Scientist: What is the starting design, and how does it sit?

Colleague: It is a nanobody against an AcrR-family DNA-binding transcriptional regulator from Arcanobacterium. Every structure and effect here comes from comparing computed predictions, not from measurement.

Scientist: I'll number sequentially along each chain.

Target: MVKQARSMQTRKSILDATHRVIIRDGASKITVSAITAEADITRSLFYHYFATKEEVVEALLDYVIDEFLEELEEWNNAREPGNIEKALDEATVLMRKILHEDGPFATSLAHDANAQLYLVFIDRAARRIALYISETTVQDYEKRHSISISHINETLYILLTGLAALIRSNPEISNEKIARIIAETLHLHTHFI

Starting nanobody: QVQLQESGGGLVQAGGSLRLSCAVSGIDISKFIVYWYRQAPGKQRELVAIIFRRGSTGYADSAKGRFTISRDNTKNTVYLQMDNLKPEDTAVYYCNANRALSSYWGQGTQVTVSS

This is the structural model for those sequences.
């Protein structure tokens, strides 16, 4: 028990150190050497937890996505079970935030130095959010309504990645227009009214 | 409603100390990463210190060894202890509470270090 708790704390410290490197230097400067220097650990200890820098970056991205899903559950799903449109609206809030200096990475993922990080984040976020909505929010929606979309998980993934691209290419797009695109794509708006 | 209120700034002689507080209401600060930023006139805003949800901390090079960030979850408050202050530390200091969907800023507190 104590040994496992210390091992988990070390893993989390490596994630936090990786996050600090991204904040300070940008994602293009991530190396095992930079992470180990920041965490004040040996390379051998790093490799005990992660095989590559890509693995630790992916784990950090998963942490951010986990925080989104936790926050979504606190606000939307606990209060409005089955509101698929609201869950997707909140996902677009996350997608806007990662493009700003004040976002969860304290640097804009719109910068060229962070382009690879952005691509990995959007793919992982879209997959995990689509799965979450499919396994929770859609199930609650189906308690009172029917869904005519036979491949809802894939449809949500496509919609989330498309919305992320749209927001990146047209940052001025209004939340109202995004909400309309969601409603028209999923045909759910008429079922709630 | 969410409010972040910085306090503890003021005028201090070089070599002195100040303790900044960021008192938080409307949210549970233990669920957030908290940053201290500073901005001097005519300069870009710069990150000074970080405290993560899990309690680990990080510092800008200019702050290492002199500044200490801490959090008291029972008081819903984050602190920045600033020791051995230098005139170049003169700035408005801001706290930011950040989460995946949420980012909240305080209004800032002025720190002035005289030589």
């Amino acid at each position: 028990m104590v040994k496992q708790a210390r091992s988990m704390q070390t893993r989390k410290s490596i994630l936090d150190a990786t996050h600090r490197v991204i904040i300070r230097d940008g994602a293009s400067k991530i190396t095992v050497s930079a992470i180990t220097a920041e965490a004040d650990i040996t390379r051998s200890l790093f490799y005990h937890y992660f095989a590559t820098k890509e693995e630790v970056v992916e784990a950090l991205l998963d942490y951010v996505i986990d925080e989104f899903l936790e926050e979504l559950e606190e606000w939307n799903n606990a209060r409005e079970p089955g509101n698929i449109e609201k869950a997707l609206d909140e996902a677009t809030v996350l997608m806007r935030k990662i493009l700003h200096e004040d976002g969860p990475f304290a640097t804009s993922l719109a910068h060229d130095a962070n382009a690879q990080l952005y691509l990995v984040f959007i793919d992982r976020a879209a997959r995990r959010i689509a799965l979450y909505i499919s396994e929770t929010t859609v199930q609650d929606y189906e308690k009172r309504h029917s869904i005519s979309i036979s491949h809802i998980n894939e449809t949500l993934y496509i919609l989330l990645t498309g919305l992320a691209a749209l927001i990146r290419s047209n940052p001025e797009i209004s939340n109202e227009k995004i909400a309309r695109i969601i409603a028209e794509t999923l045909h759910l708006h008429t079922h709630f009214i | 409603q969410v409010q972040l209120q910085e306090s503890g700034g003021g005028l201090v002689q070089a070599g002195g100390s100040l303790r900044l507080s960021c008192a938080v209401s409307g949210i549970d600060i233990s669920k957030f990463i908290v940053y201290w930023y500073r901005q001097a006139p005519g300069k870009q805003r710069e990150l000074v210190a970080i405290i993560f949800r899990r309690g680990s901390t990080g510092y800008a090079d200019s702050a290492k060894g002199r500044f200490t960030i801490s959090r008291d979850n029972t008081k819903n408050t984050v602190y920045l202890q600033m020791d051995n202050l230098k005139p170049e530390d003169t700035a408005v200091y801001y706290c930011n509470a950040n989460r995946a969907l949420s980012s909240y800023w305080g209004q800032g507190t002025q720190v002035t270090v005289s030589s």

Colleague: CDR2 lies against the target's helical Asp16, His19 and Arg20. CDR3 reaches target Phe68, Leu94 and Lys97, while binder arginines pair with nearby glutamates.

Scientist: What about Ser56→Gly with Ser103→Arg? In CDR2, Ser56 hydrogen-bonds to target Asp16; in CDR3, Ser103 grazes target Lys97.

Colleague: They are predicted to impair binding greatly, with no reliable pose. Glycine lacks the hydroxyl, and arginine may repel the lysine.

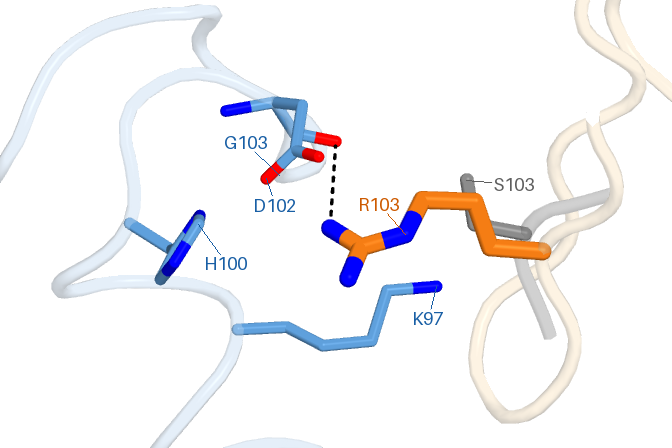
Ser103→Arg near target Lys97 and Asp102, with the old side chain gray, the new orange and target residues blue. These views use one predicted model apiece and draw its polar contacts as dashes; a bond that most other predictions lack is treated as absent in the text.

Scientist: And Ile33→Leu with Ser102→Ala? In CDR1, Ile33 brushes target His19, while Ser102 hydrogen-bonds to target Glu71 and Lys97.

Colleague: Again, predicted binding is heavily impaired and placement is uncertain. Losing the hydroxyl that holds Glu71 may contribute.

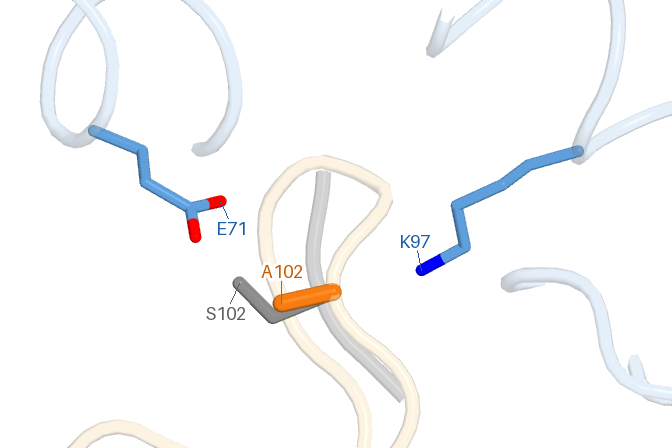
Ser102→Ala overlaid on the parent's pose, beside target Glu71 and Lys97.

Scientist: Take Ile33→His, Arg54→Trp, Arg99→Tyr and Leu101→Arg. Besides Ile33's light contact, Arg54 pairs with target Asp16, Arg99 with Glu70 and Glu74, and Leu101 rests against Phe68 and Leu94.

Colleague: The set is predicted to impair binding severely, and no clear pose emerges. Removing salt bridges while putting charge into a nonpolar patch is probably costly.

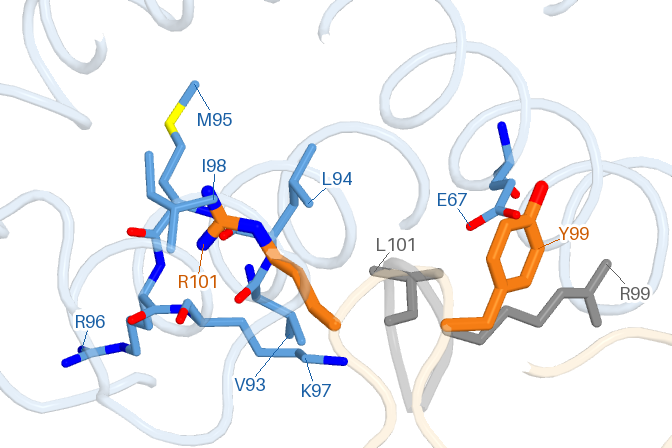
Leu101→Arg and Arg99→Tyr overlaid on the parent's pose, near target Glu67, Leu94 and Lys97.

Scientist: How about Phe52→Leu and Ala100→Phe? Phe52 lies on target His19 and Arg20, and Ala100 touches target Phe68.

Colleague: This pair is predicted to improve binding greatly and becomes the parent. Leu52 keeps those contacts and adds target Asp16. Phe100 reaches target Val64, Phe68, Pro104 and Phe121, plausibly filling a hydrophobic pocket that alanine left vacant. Binder Arg99 loses its Glu70 salt bridge but pairs with Glu71.

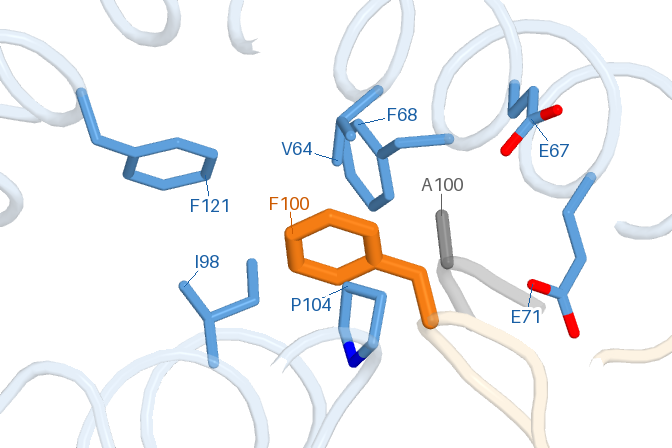
Ala100→Phe among target Val64, Phe68, Pro104 and Phe121.

Scientist: From there, Leu52→Thr, Ser56→Gly, Arg99→Glu and Leu101→Tyr? Leu52 and Ser56 meet target Asp16 and Arg20, Arg99 pairs with Glu71 and Glu74, and Leu101 touches Phe68 and Leu94.

Colleague: Expect greatly impaired binding, without a dependable pose. Glutamate facing glutamates is one suspect among the four edits.

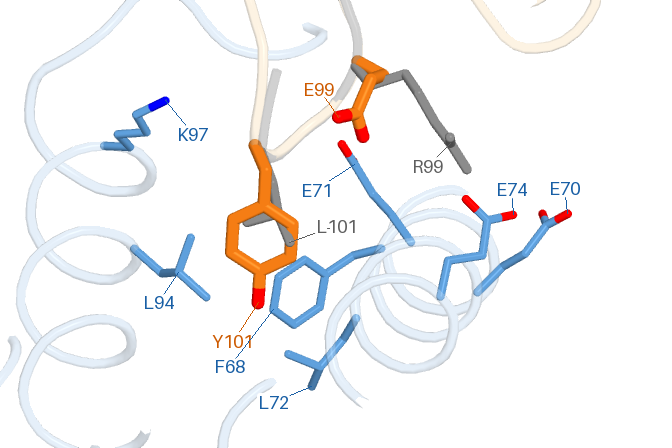
Leu101→Tyr and Arg99→Glu overlaid on the parent's pose, near target Phe68, Glu71 and Glu74.

Scientist: What of Arg53→Glu with Phe100→Leu? Arg53 forms a salt bridge with target Glu70, and Phe100 occupies the pocket.

Colleague: They are predicted to impair binding sharply, leaving the pose unresolved. Charge repulsion, poorer pocket filling or both could explain it.

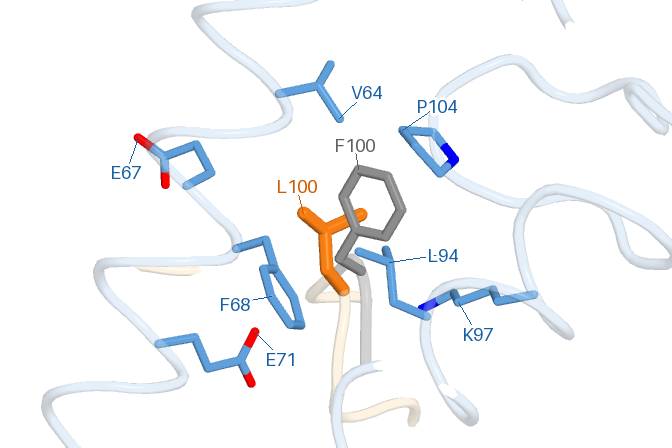
Phe100→Leu near target Val64, Phe68 and Pro104.

Scientist: Suppose Leu52→Val and Phe100→Val, replacing the side chains on target Asp16, His19 and Arg20 and in the pocket?

Colleague: The prediction is strongly impaired binding. Val52 only skims target His19. Val100 touches target Glu67, Phe68 and Leu94 but misses Val64, Pro104 and Phe121. Both valines seem too short.

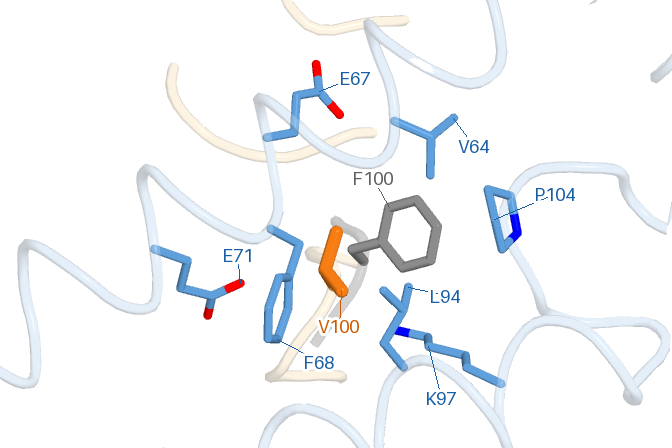
Phe100→Val beside target Glu67, Phe68 and Leu94.

Scientist: Consider Ile33→Leu, Arg99→Phe, Phe100→Ser and Leu101→Pro. Ile33 now touches target Pro104; the others hold the glutamates, the pocket and Leu94.

Colleague: That round is predicted to impair binding badly. The nanobody adopts a different pose, with Leu33 on target Trp75 and Ser100 on Ala78, probably because CDR3's anchors are gone.

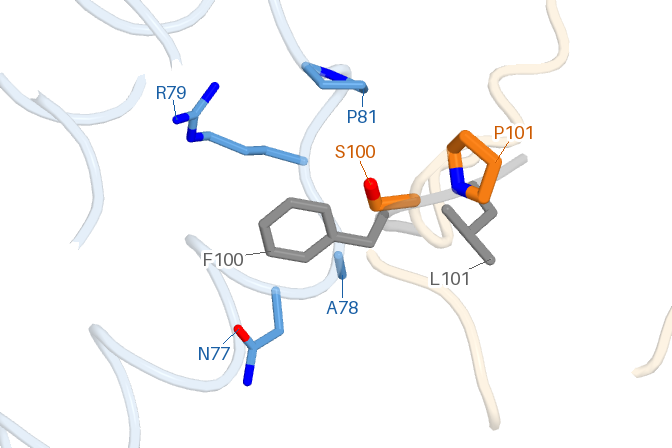
Phe100→Ser and Leu101→Pro near target Ala78 and Pro81, with the old binder overlaid on the variant's pose.

Scientist: And Arg99→Glu with Ser102→Gly? Both original side chains engage target Glu71.

Colleague: Binding is predicted to be greatly impaired, with no convincing placement. This acidic stretch likely favors a positive charge and a hydrogen-bond donor, and both disappear.

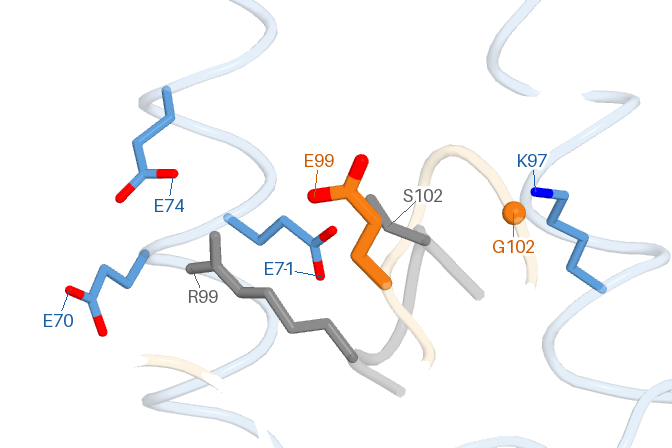
Arg99→Glu and Ser102→Gly overlaid on the parent's pose, near target Glu71 and Glu74.

Scientist: What happens with Tyr35→Phe and Ser56→Asn? Tyr35 rests on target Ile23; Ser56 touches Asp16 and hydrogen-bonds to Arg20.

Colleague: They are predicted to impair binding greatly, and the pose becomes uncertain. Asparagine may fit serine's spot poorly, but the contacts don't settle it.

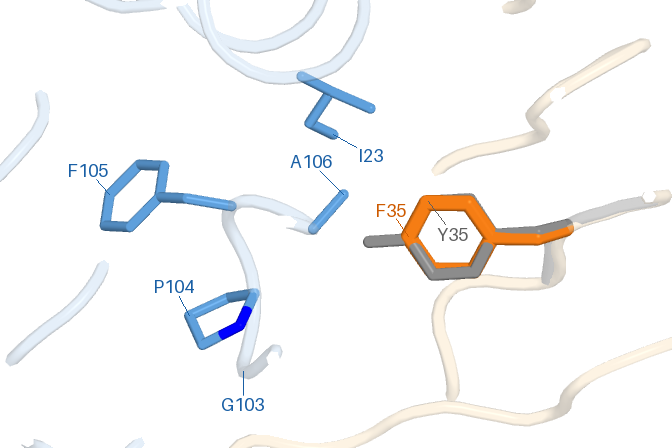
Tyr35→Phe overlaid on the parent's pose, near target Ile23 and Pro104.

Scientist: Then Arg54→Thr with Leu101→Ile? Arg54 touches target Lys12 and Tyr63 and pairs with Asp16. Leu101 contacts target Phe68, Glu71 and Leu94.

Colleague: These are predicted to improve binding, giving a new parent. Thr54 hydrogen-bonds to Asp16, so that salt bridge appears dispensable. Ile101 keeps leucine's contacts and adds target Leu72 and Trp75, suggesting that its branched shape fits better. Either edit could supply the gain.

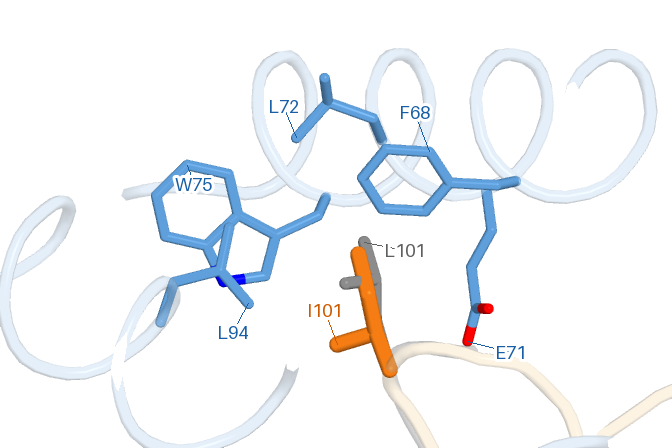
Leu101→Ile among target Phe68, Leu72, Trp75 and Leu94.

Scientist: How do Leu52→Lys and Arg99→Leu fare? Leu52 still lies along target His19 and Arg20, and Arg99 pairs with Glu71 and Glu74.

Colleague: They are expected to impair binding severely, with no trustworthy pose. Lysine may repel Arg20, and leucine cannot form salt bridges.

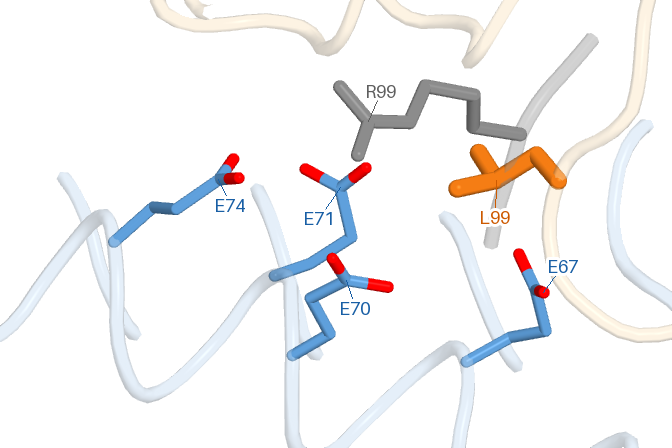
Arg99→Leu near target Glu71 and Glu74.

Scientist: What about Asp28→Pro, Arg53→Pro, Asn98→Gln and Ser103→Gly? Arg53 holds target Glu67 and Glu70, Asn98 grazes target Gly103, and the other two have no lasting contact.

Colleague: The combination is predicted to impair binding, though less drastically. Gln98 touches target Pro104, but Pro53 makes no stable contact, and binder Phe100 trades target Ile98, Leu109 and Phe121 for Glu67 and Phe105. The missing salt bridge and altered pocket fit may both matter.

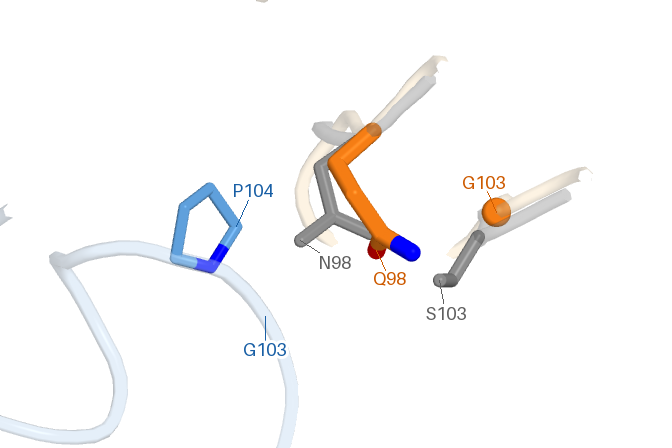
Asn98→Gln and Ser103→Gly near target Gly103 and Pro104.

Scientist: And Leu52→Tyr, Thr54→Asn, Tyr59→Phe and Ser102→Asn? Leu52 and Thr54 sit by target Asp16, Tyr59 brushes Arg24, and Ser102 hydrogen-bonds to Glu71.

Colleague: Predicted binding is greatly impaired. Both asparagines keep hydrogen bonds, but Tyr52 moves to target His19 and Ile23. The pose shifts, pulling binder Tyr35 and Ile50 off Ile23, perhaps to accommodate the ring.

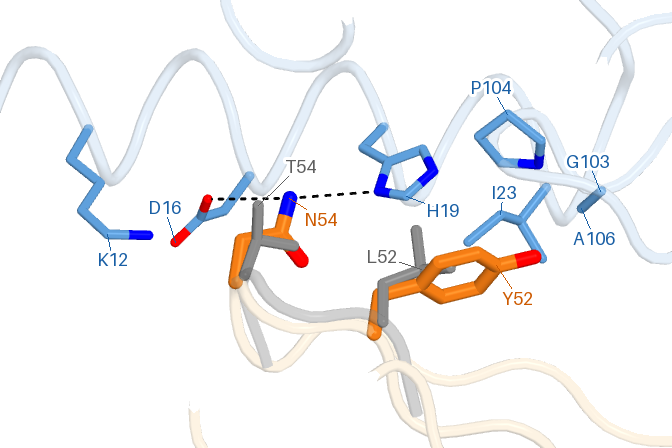
Leu52→Tyr and Thr54→Asn near target Asp16, His19 and Ile23, with the old binder overlaid on the variant's pose.

Scientist: What about Phe32→Tyr, Tyr35→His, Ile50→Phe and Asn98→Gln? Phe32 has no regular contact, Tyr35 and Ile50 touch target Ile23, and Asn98 skims target Gly103.

Colleague: Together they are predicted to improve binding, and they carry forward. Tyr32 stays clear of the target and His35 only grazes Ile23. Phe50 covers Ile23 and Arg20, which binder Leu52 releases, while Gln98 hydrogen-bonds to target Asp102's backbone. The broader ring and longer amide may help, though Gln98 also appeared in an unfavorable round.

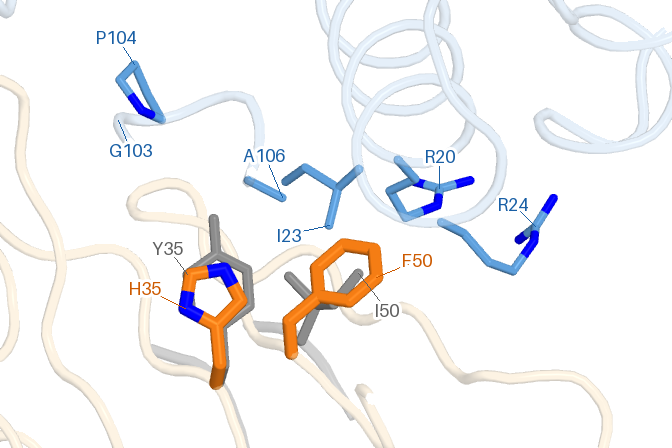
Tyr35→His and Ile50→Phe near target Arg20 and Ile23.

Scientist: Which design is best overall?

Colleague: That one, with a confidently modelled interface and predicted binding far above the start. It carries Phe32→Tyr, Tyr35→His, Ile50→Phe, Phe52→Leu, Arg54→Thr, Asn98→Gln, Ala100→Phe and Leu101→Ile.

Final sequence: QVQLQESGGGLVQAGGSLRLSCAVSGIDISKYIVHWYRQAPGKQRELVAFILRTGSTGYADSAKGRFTISRDNTKNTVYLQMDNLKPEDTAVYYCNAQRFISSYWGQGTQVTVSS

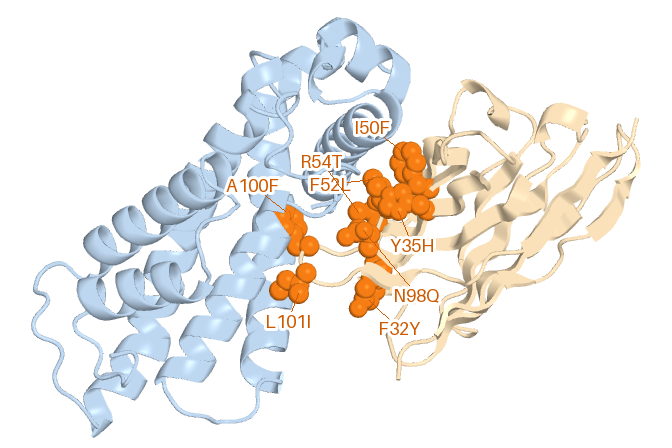
The final complex, target pale blue and binder pale orange, with side chains that differ from the start as orange spheres.

Scientist: So what does this target want?

Colleague: The predictions favor a hydrophobic CDR3 anchor: Phe100 in the pocket by target Phe68 and Phe121, and Ile101 against target Leu72, Trp75 and Leu94. Around it, they favor binder Arg53, Arg99 and Ser102 facing target Glu70, Glu71 and Glu74, with Gln98 reaching the Asp102 backbone. In CDR2, they favor Phe50 over target Ile23, a medium-sized Leu52 on His19, and small hydroxyl side chains at 54 and 56 near Asp16.

They disfavor acids at binder 53 or 99, shrinking Phe100, charge at 52 or 101, and removing the hydroxyls at 56 or 102. Every round combined edits, so these preferences for individual positions remain inferences.